Designing a minibinder against a Chloroflexus excisionase-family protein

The target was an excisionase-family DNA binding domain protein from Chloroflexus.

Target sequence: MARREGINPDAVYSREEVARLLGVSLSTVKRLISSGQLAASRPAGLRRVFIRGASILQMLETTQINEAHHD

Starting binder sequence: PPLTLPQYLEARELVEGYLRNHREHPEAYAEEDEENRRRYEAGEAESEDNEDATTPEDLGRTIERQGRELLRALAAAQ

The two are predicted to dock like this:
């Protein structure tokens, strides 16, 4: 089970913050986004990718990338 | 070129959500903000790997500027 205390479903995160929360590399986060496993938004006019906390939690419910982050 | 209204509203919603979360949970994000500021001051904000190094303050100023530019463009179309 993912550590939910560090992931707020109503929060908006950067890719680097997601990498830190999940204990994975930034490259892994980019791959999760490109594969469609992690929903992310890149709004027009900004050089920033955003990830909603709810999207992280949804991904963790449906995949097995959380082996390092539970008790 | 200025954003369309739907593009601007989406961008504003995301930025405001990011900034709101940081304001509401300062202890949870103090380390992240400090590291992002360090990367920004080291000049890493312009590389592809550092797209997320923009400070919360810079995001806020950018969305405000985009809003003003959109309003100006809409008024000019009258």
């Amino acid at each position: 089970m993912a550590r939910r205390e560090g992931i707020n479903p109503d929060a908006v995160y950067s890719r680097e913050e997601v990498a830190r929360l999940l204990g994975v590399s930034l490259s892994t986060v980019k791959r999760l986004i490109s594969s469609g496993q992690l929903a992310a938004s890149r709004p027009a006019g900004l050089r920033r990718v955003f990830i909603r906390g709810a999207s992280i939690l949804q991904m963790l419910e449906t995949t097995q990338i959380n082996e390092a982050h539970h008790d | 070129p200025p954003l369309t209204l739907p593009q601007y509203l989406e961008a504003r919603e995301l930025v405001e959500g990011y900034l709101r979360n940081h304001r509401e949970h300062p202890e949870a994000y103090a380390e992240e903000d400090e590291e992002n500021r360090r990367r920004y001051e080291a000049g890493e904000a312009e590389s592809e790997d550092n797209e997320d190094a923009t400070t919360p303050e810079d995001l806020g100023r950018t969305i405000e500027r985009q809003g003003r530019e959109l309003l100006r463009a809409l008024a000019a179309a009258q």

All structures and binding outcomes described here were computed, and none was measured.

Trial 1. Once A11K and N50D were introduced, the starting design became a much weaker predicted binder. Binder A11, in helix 1, had rested against target P43, while loop residue N50 had no stable partner. The variant could not be placed reliably on the target. Lysine may have been too long for the space beside P43, but the paired replacements left the cause open.

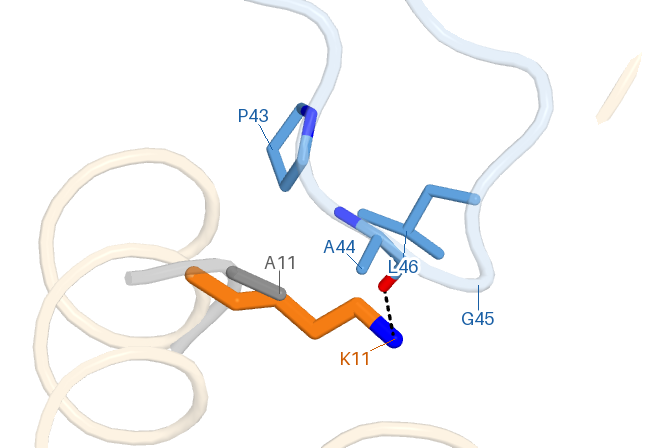
A11K beside target P43, A44, G45 and L46, with the old side chain gray, the new one orange and the target's residues blue. In every panel, a dashed line is a polar contact in that particular model; a bond that most other predictions lack is treated as absent in the text.

Trial 2. In simulations of the complex, the variant with Y18R and Y29M was predicted to bind less favorably than the current lead, still the starting design. Binder Y18, in helix 1, had lain against target V12, Y13, R48 and F50, and binder Y29, in helix 2, against target Y13. No dependable binding arrangement emerged. Putting a positive charge near target R48 in place of a broad ring was a plausible cause, though unproven.

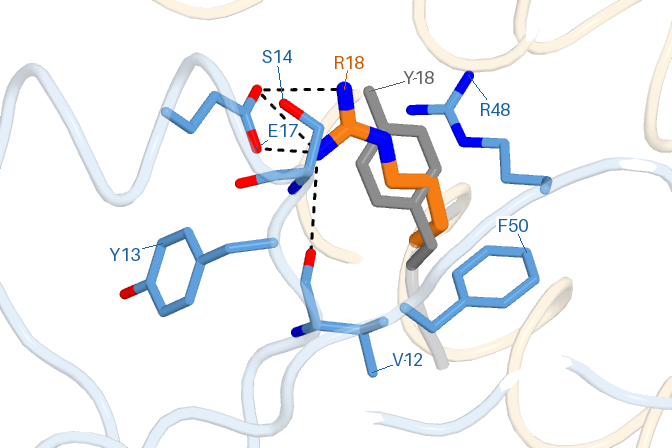
Y18R with target V12, Y13, S14, E17, R48 and F50.

Trial 3. For Y29G, predicted binding moved neither up nor down appreciably. Glycine gave up the contact with target Y13, and binder N21 left target A11. Elsewhere, binder L14 reached target R52, while binder D33 and E51 made a salt bridge and a backbone hydrogen bond, respectively, with target R48. These gains may have offset the losses, or the ring may have contributed little. The current lead stayed.

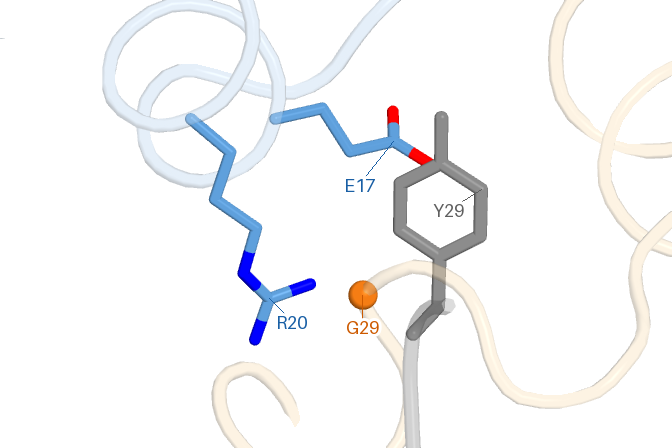
Y29G near target E17 and R20, with the old binder superimposed on the new pose.

Trial 4. Y29F seemed not to matter for predicted binding. Without its hydroxyl, the ring lay against target E17 instead of Y13, and binder E51 gained contacts with target V49 and the R48 backbone. Together with the glycine result, this suggested a tolerant position. Y29 was retained.

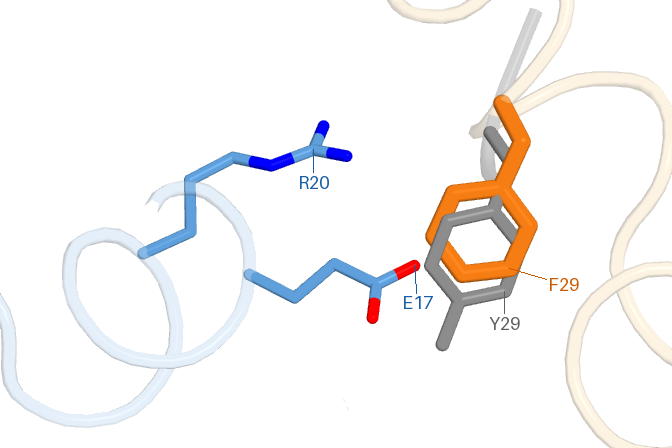
Y29F near target E17 and R20, with the old binder overlaid on the new pose.

Trial 5. With L14A and E48D in place, the binder became far weaker in the predictions. Binder L14, in helix 1, had nestled among target V12, P43 and F50, whereas loop residue E48 had no persistent contact. The variant's position on the target was uncertain. Shrinking the leucine probably left that hydrophobic patch poorly covered, although E48D could have contributed. Both were dropped.

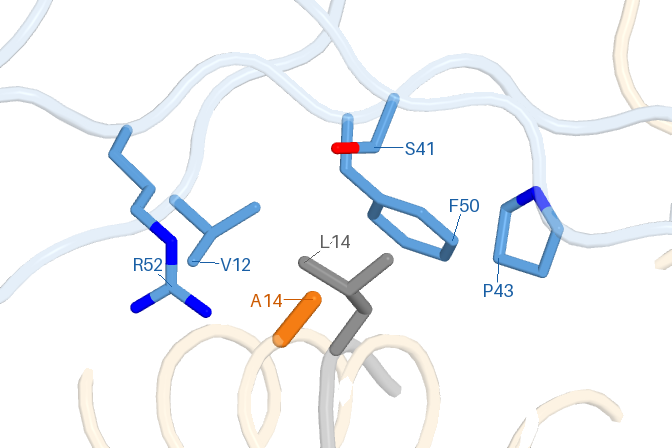
L14A with target V12, S41, P43, F50 and R52.

Trial 6. In the modelled complex, the variant with E32Q and Q66L was predicted to bind more favorably than the current lead. In helix 2, binder E32 had held a negative charge close to target E17. Neutral glutamine kept the contact and added a hydrogen bond, presumably relieving repulsion. In helix 3, binder L66 traded the glutamine's hydrogen bond to the target G45 backbone for packing against that residue. Binder Y18 also gained a hydrogen bond to target E17, and binder L14 touched target R52. This trial could not apportion the credit, and both replacements entered the current lead.

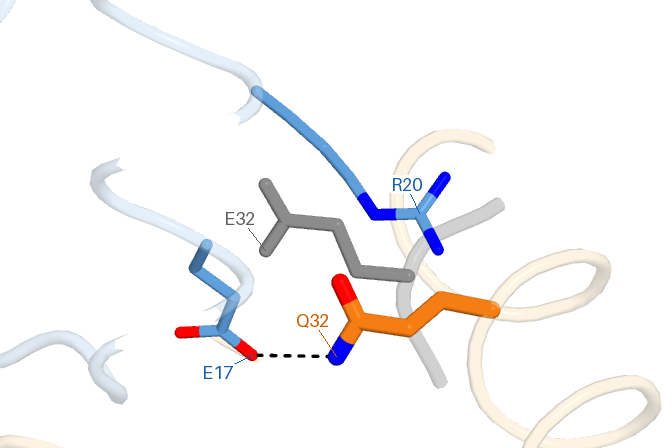
E32Q beside target E17 and R20.

Trial 7. For Y18M, the direction of predicted binding was downward. Methionine still touched target V12, Y13, R48 and F50 and reached S14, but it lost the tyrosine's contact with E17 and its hydrogen bonds to E17 and R48. New contacts from binder A11 to target L46 and binder L14 to target S41 did not compensate. The site appeared to favor a ring with a polar tip over a flexible, nonpolar chain, and Y18 stayed.

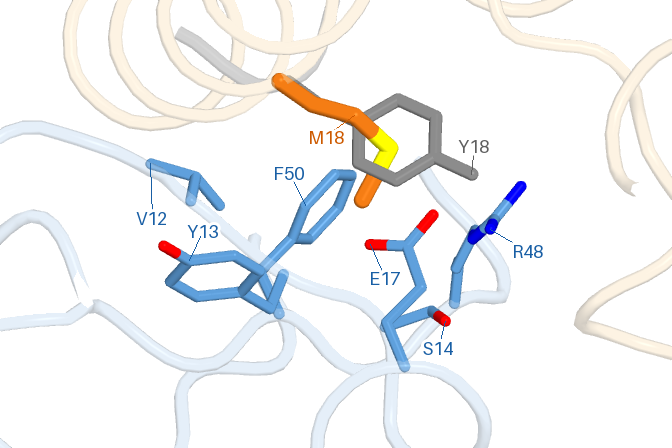
Y18M among target V12, Y13, S14, E17, R48 and F50.

Trial 8. E51Y seemed to help binding in the calculations. This binder loop position gave up a salt bridge with target R42 and instead lay against target R47. An aromatic ring can cover an arginine's flat charged group or its aliphatic stem, which may have been worth more than the salt bridge. Neighboring binder D52 also met target E16, gaining packing and a hydrogen bond to its backbone despite their like charges. The variant became the current lead.

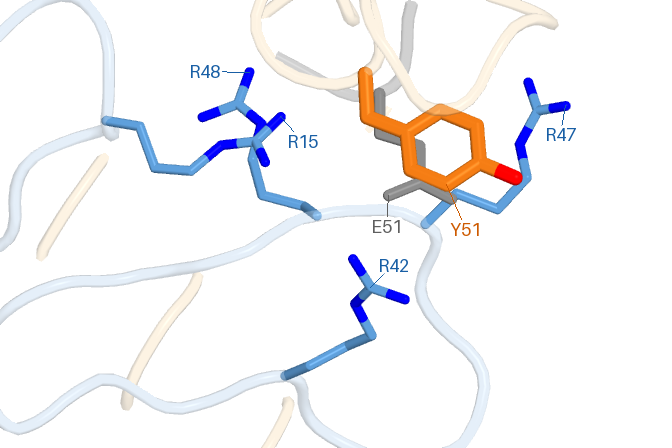
E51Y with target R15, R42, R47 and R48.

Trial 9. Once E10Q and L59Y were introduced, predicted binding became much weaker. Binder position 10, in helix 1, stayed peripheral, brushing target S41 and now P43. In helix 3, binder L59 had touched target R48 and F50; tyrosine hydrogen-bonded to R48 but lost F50. Binder Y18 lost its hold on target E17 and R48, and binder R39 approached the like-charged target R20. Despite some new contacts, including a hydrogen bond from binder N36 to target E16, the larger ring may have disturbed the fit. Neither replacement was kept.

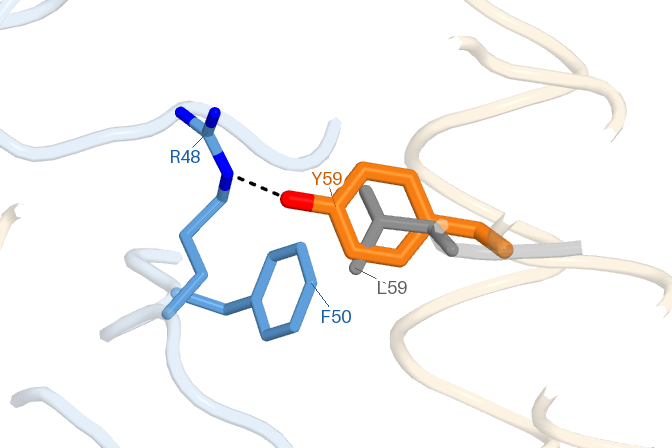
L59Y beside target R48 and F50.

Trial 10. In simulations, the variant with G17T and L19A, both in helix 1, was predicted to bind more favorably than the current lead. Binder G17 had only grazed target V12, whereas threonine settled against target A11 and V12. Position 19 had no lasting target contact before or after. Binder L14 gained target V12, binder I63 gained target L46, and binder D52 shifted its hydrogen bond from the backbone of target E16 to that of R15. Filling the gap at position 17 was the simplest explanation, though an indirect effect of L19A remained possible. Both were carried forward.

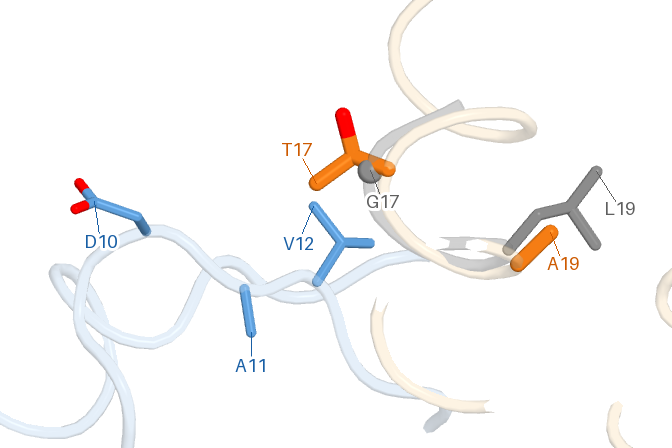
G17T and L19A, shown with target D10, A11 and V12.

Trial 11. For V15N with L59Q, predicted binding went sharply downward. Binder V15, in helix 1, had sat against target F50, and binder L59 against target R48; their replacements made only glancing contacts. Binder Q7, A11 and D52 also lost packing with target A44, L46 and R15, respectively, although binder E10 gained a hydrogen bond to target S41. Polar amides probably made poor substitutes for these hydrophobic side chains, and the pair was discarded.

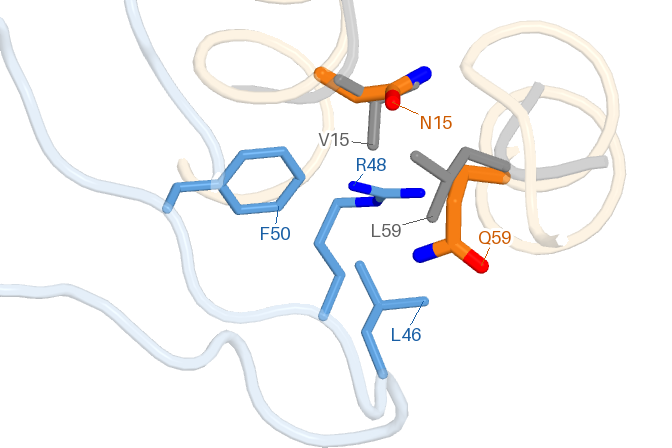
L59Q and V15N with target L46, R48 and F50.

Trial 12. R39K with D52K seemed to hurt predicted binding. Binder R39, in helix 2, had formed a salt bridge with target E16. Binder loop residue D52 had touched target S14, R15 and E16, with a salt bridge to R15 and hydrogen bonds involving the R15 backbone and R48. Neither lysine held a stable contact, and the links from binder E48 to target R15, D49 to target K30 and Y18 to target R48 disappeared. Reversing a charge beside R15 plausibly loosened the loop, but R39K could have shared the blame. Both were rejected.

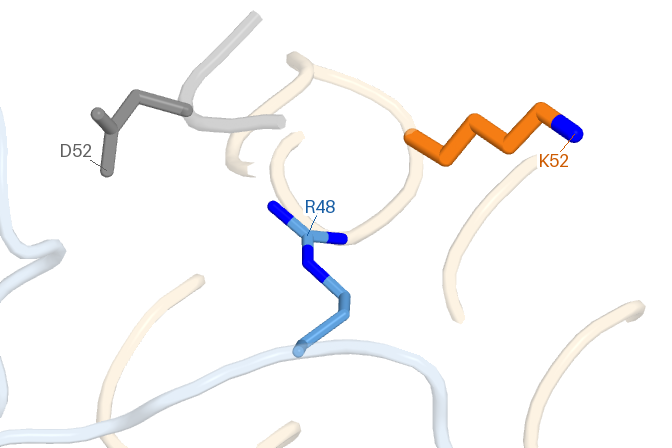
D52K near target R48, with the old binder superimposed on the new pose.

Trial 13. With A11F and D49Y introduced, the binder was predicted to become far weaker. Binder A11 had fitted against target P43 and L46, and loop residue D49 had formed a salt bridge with target K30. No trustworthy pose was found. As in trial 1, enlarging position 11 may have caused crowding, but removing the acidic partner of K30 was another explanation. The current lead was unchanged.

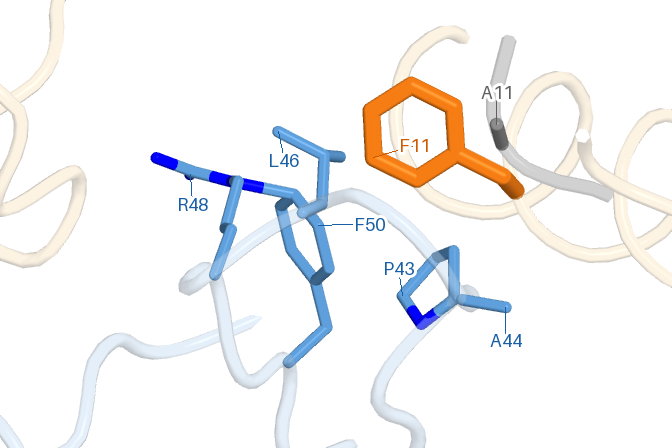
A11F with target P43, A44, L46, R48 and F50.

Trial 14. In complex with the target, the N36V variant was predicted to bind less favorably than the current lead. Binder N36, in helix 2, had only skimmed target E16, and valine made no lasting contact. Binder A11 lost target P43, while binder D52 lost its packing with target E16 and its hydrogen bond to the R15 backbone. The faint original contact hardly explained this; valine may have shifted the helix. N36 stayed.

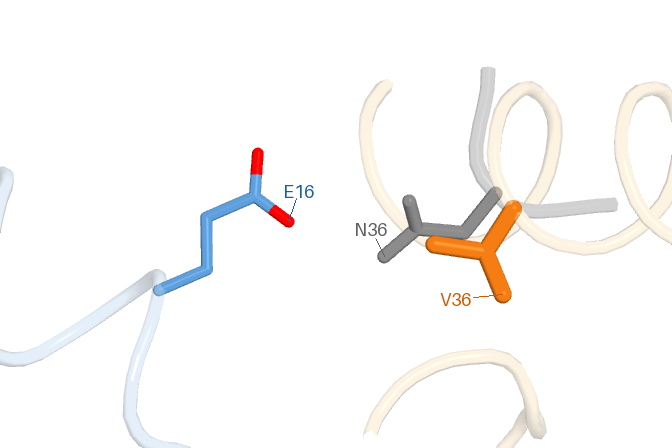
N36V near target E16.

Trial 15. For L59M, the predicted direction was steeply downward. Methionine touched target R48 just as leucine had. Binder D52 gained packing with target R48 but lost it with E16, and binder A11 lost target L46. These changes did not account for so large a drop. Since every variant altering position 59 had fared badly, leucine's branched shape may have mattered, and it was retained.

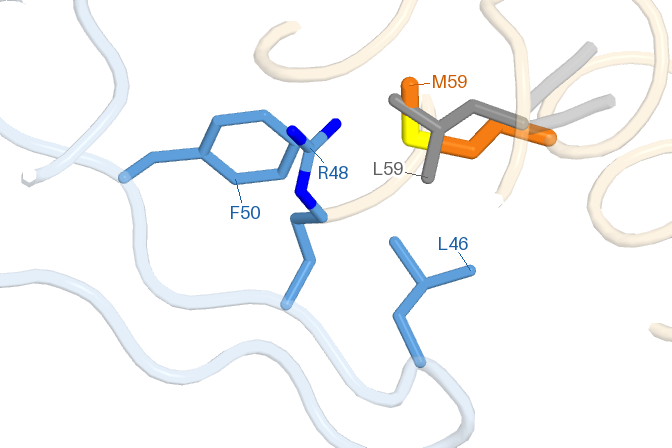
L59M with target L46, R48 and F50.

Trial 16. Q32E, which restored the starting residue, seemed to hurt binding in the calculations. Binder Q32 had packed against and hydrogen-bonded to target E17 and R20. Glutamate formed a salt bridge with R20 but again put a negative charge beside E17, and binder A11 lost target L46. This single replacement supported a contribution from glutamine in trial 6, probably because a neutral amide suited both charged neighbors. Q32 was kept.

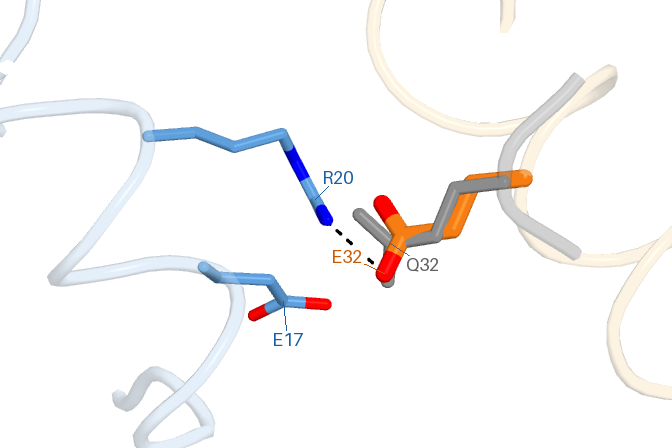
Q32E beside target E17 and R20.

Trial 17. Once Y51F was introduced, the design became neither a tighter nor a weaker predicted binder. Phenylalanine preserved the contact with target R47 and the backbone hydrogen bond to target R48. This suggested that the ring, rather than the hydroxyl, explained the gain in trial 8. Y51 remained.

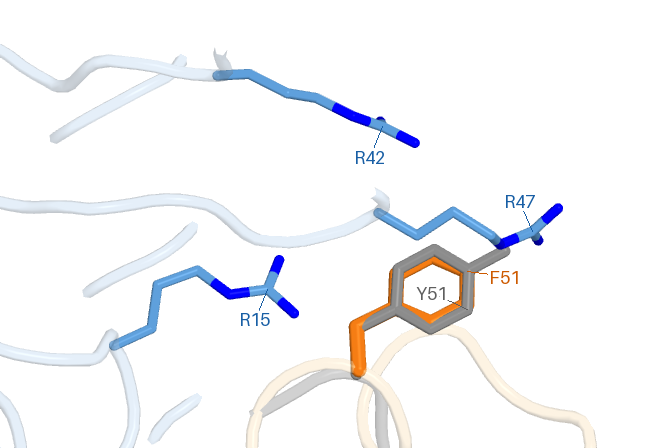
Y51F with target R15, R42 and R47.

The best design came from trial 10 and carried G17T, L19A, E32Q, E51Y and Q66L. It had a confidently modelled interface and was predicted to bind far better than the start.

Final binder sequence: PPLTLPQYLEARELVETYARNHREHPEAYAEQDEENRRRYEAGEAESEDNYDATTPEDLGRTIERLGRELLRALAAAQ

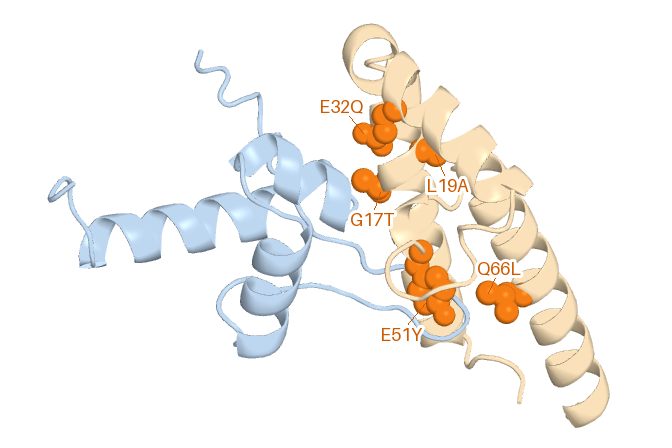
The whole final complex, with the target pale blue, the binder pale orange and side chains that differ from the start as orange spheres.

Against this target, the predictions favored close coverage of its V12, P43 and F50 patch by binder helix 1: a small residue at 11, hydrophobic L14 and V15, threonine at 17, and tyrosine at 18 reaching target E17. They also favored neutral glutamine at binder position 32 beside target E17 and R20, an aromatic ring at 51 against target R47, and leucine at 59 against target R48. Acidic binder D49 and D52 complemented target K30 and R15, and binder R39 paired with target E16. The evidence for positions 11, 14, 15, 17, 39, 49 and 52 came only from paired replacements and was less certain, while the separate value of A19 and L66 was unknown. Binder position 29 tolerated both glycine and phenylalanine.

The predictions disfavored an acid facing target E17, valine at binder position 36, and even the conservative methionine at 18 or 59. More tentatively, they argued against bulk at 11, a smaller side chain at 14, a polar one at 15, and removing the loop's negative charges at 49 and 52.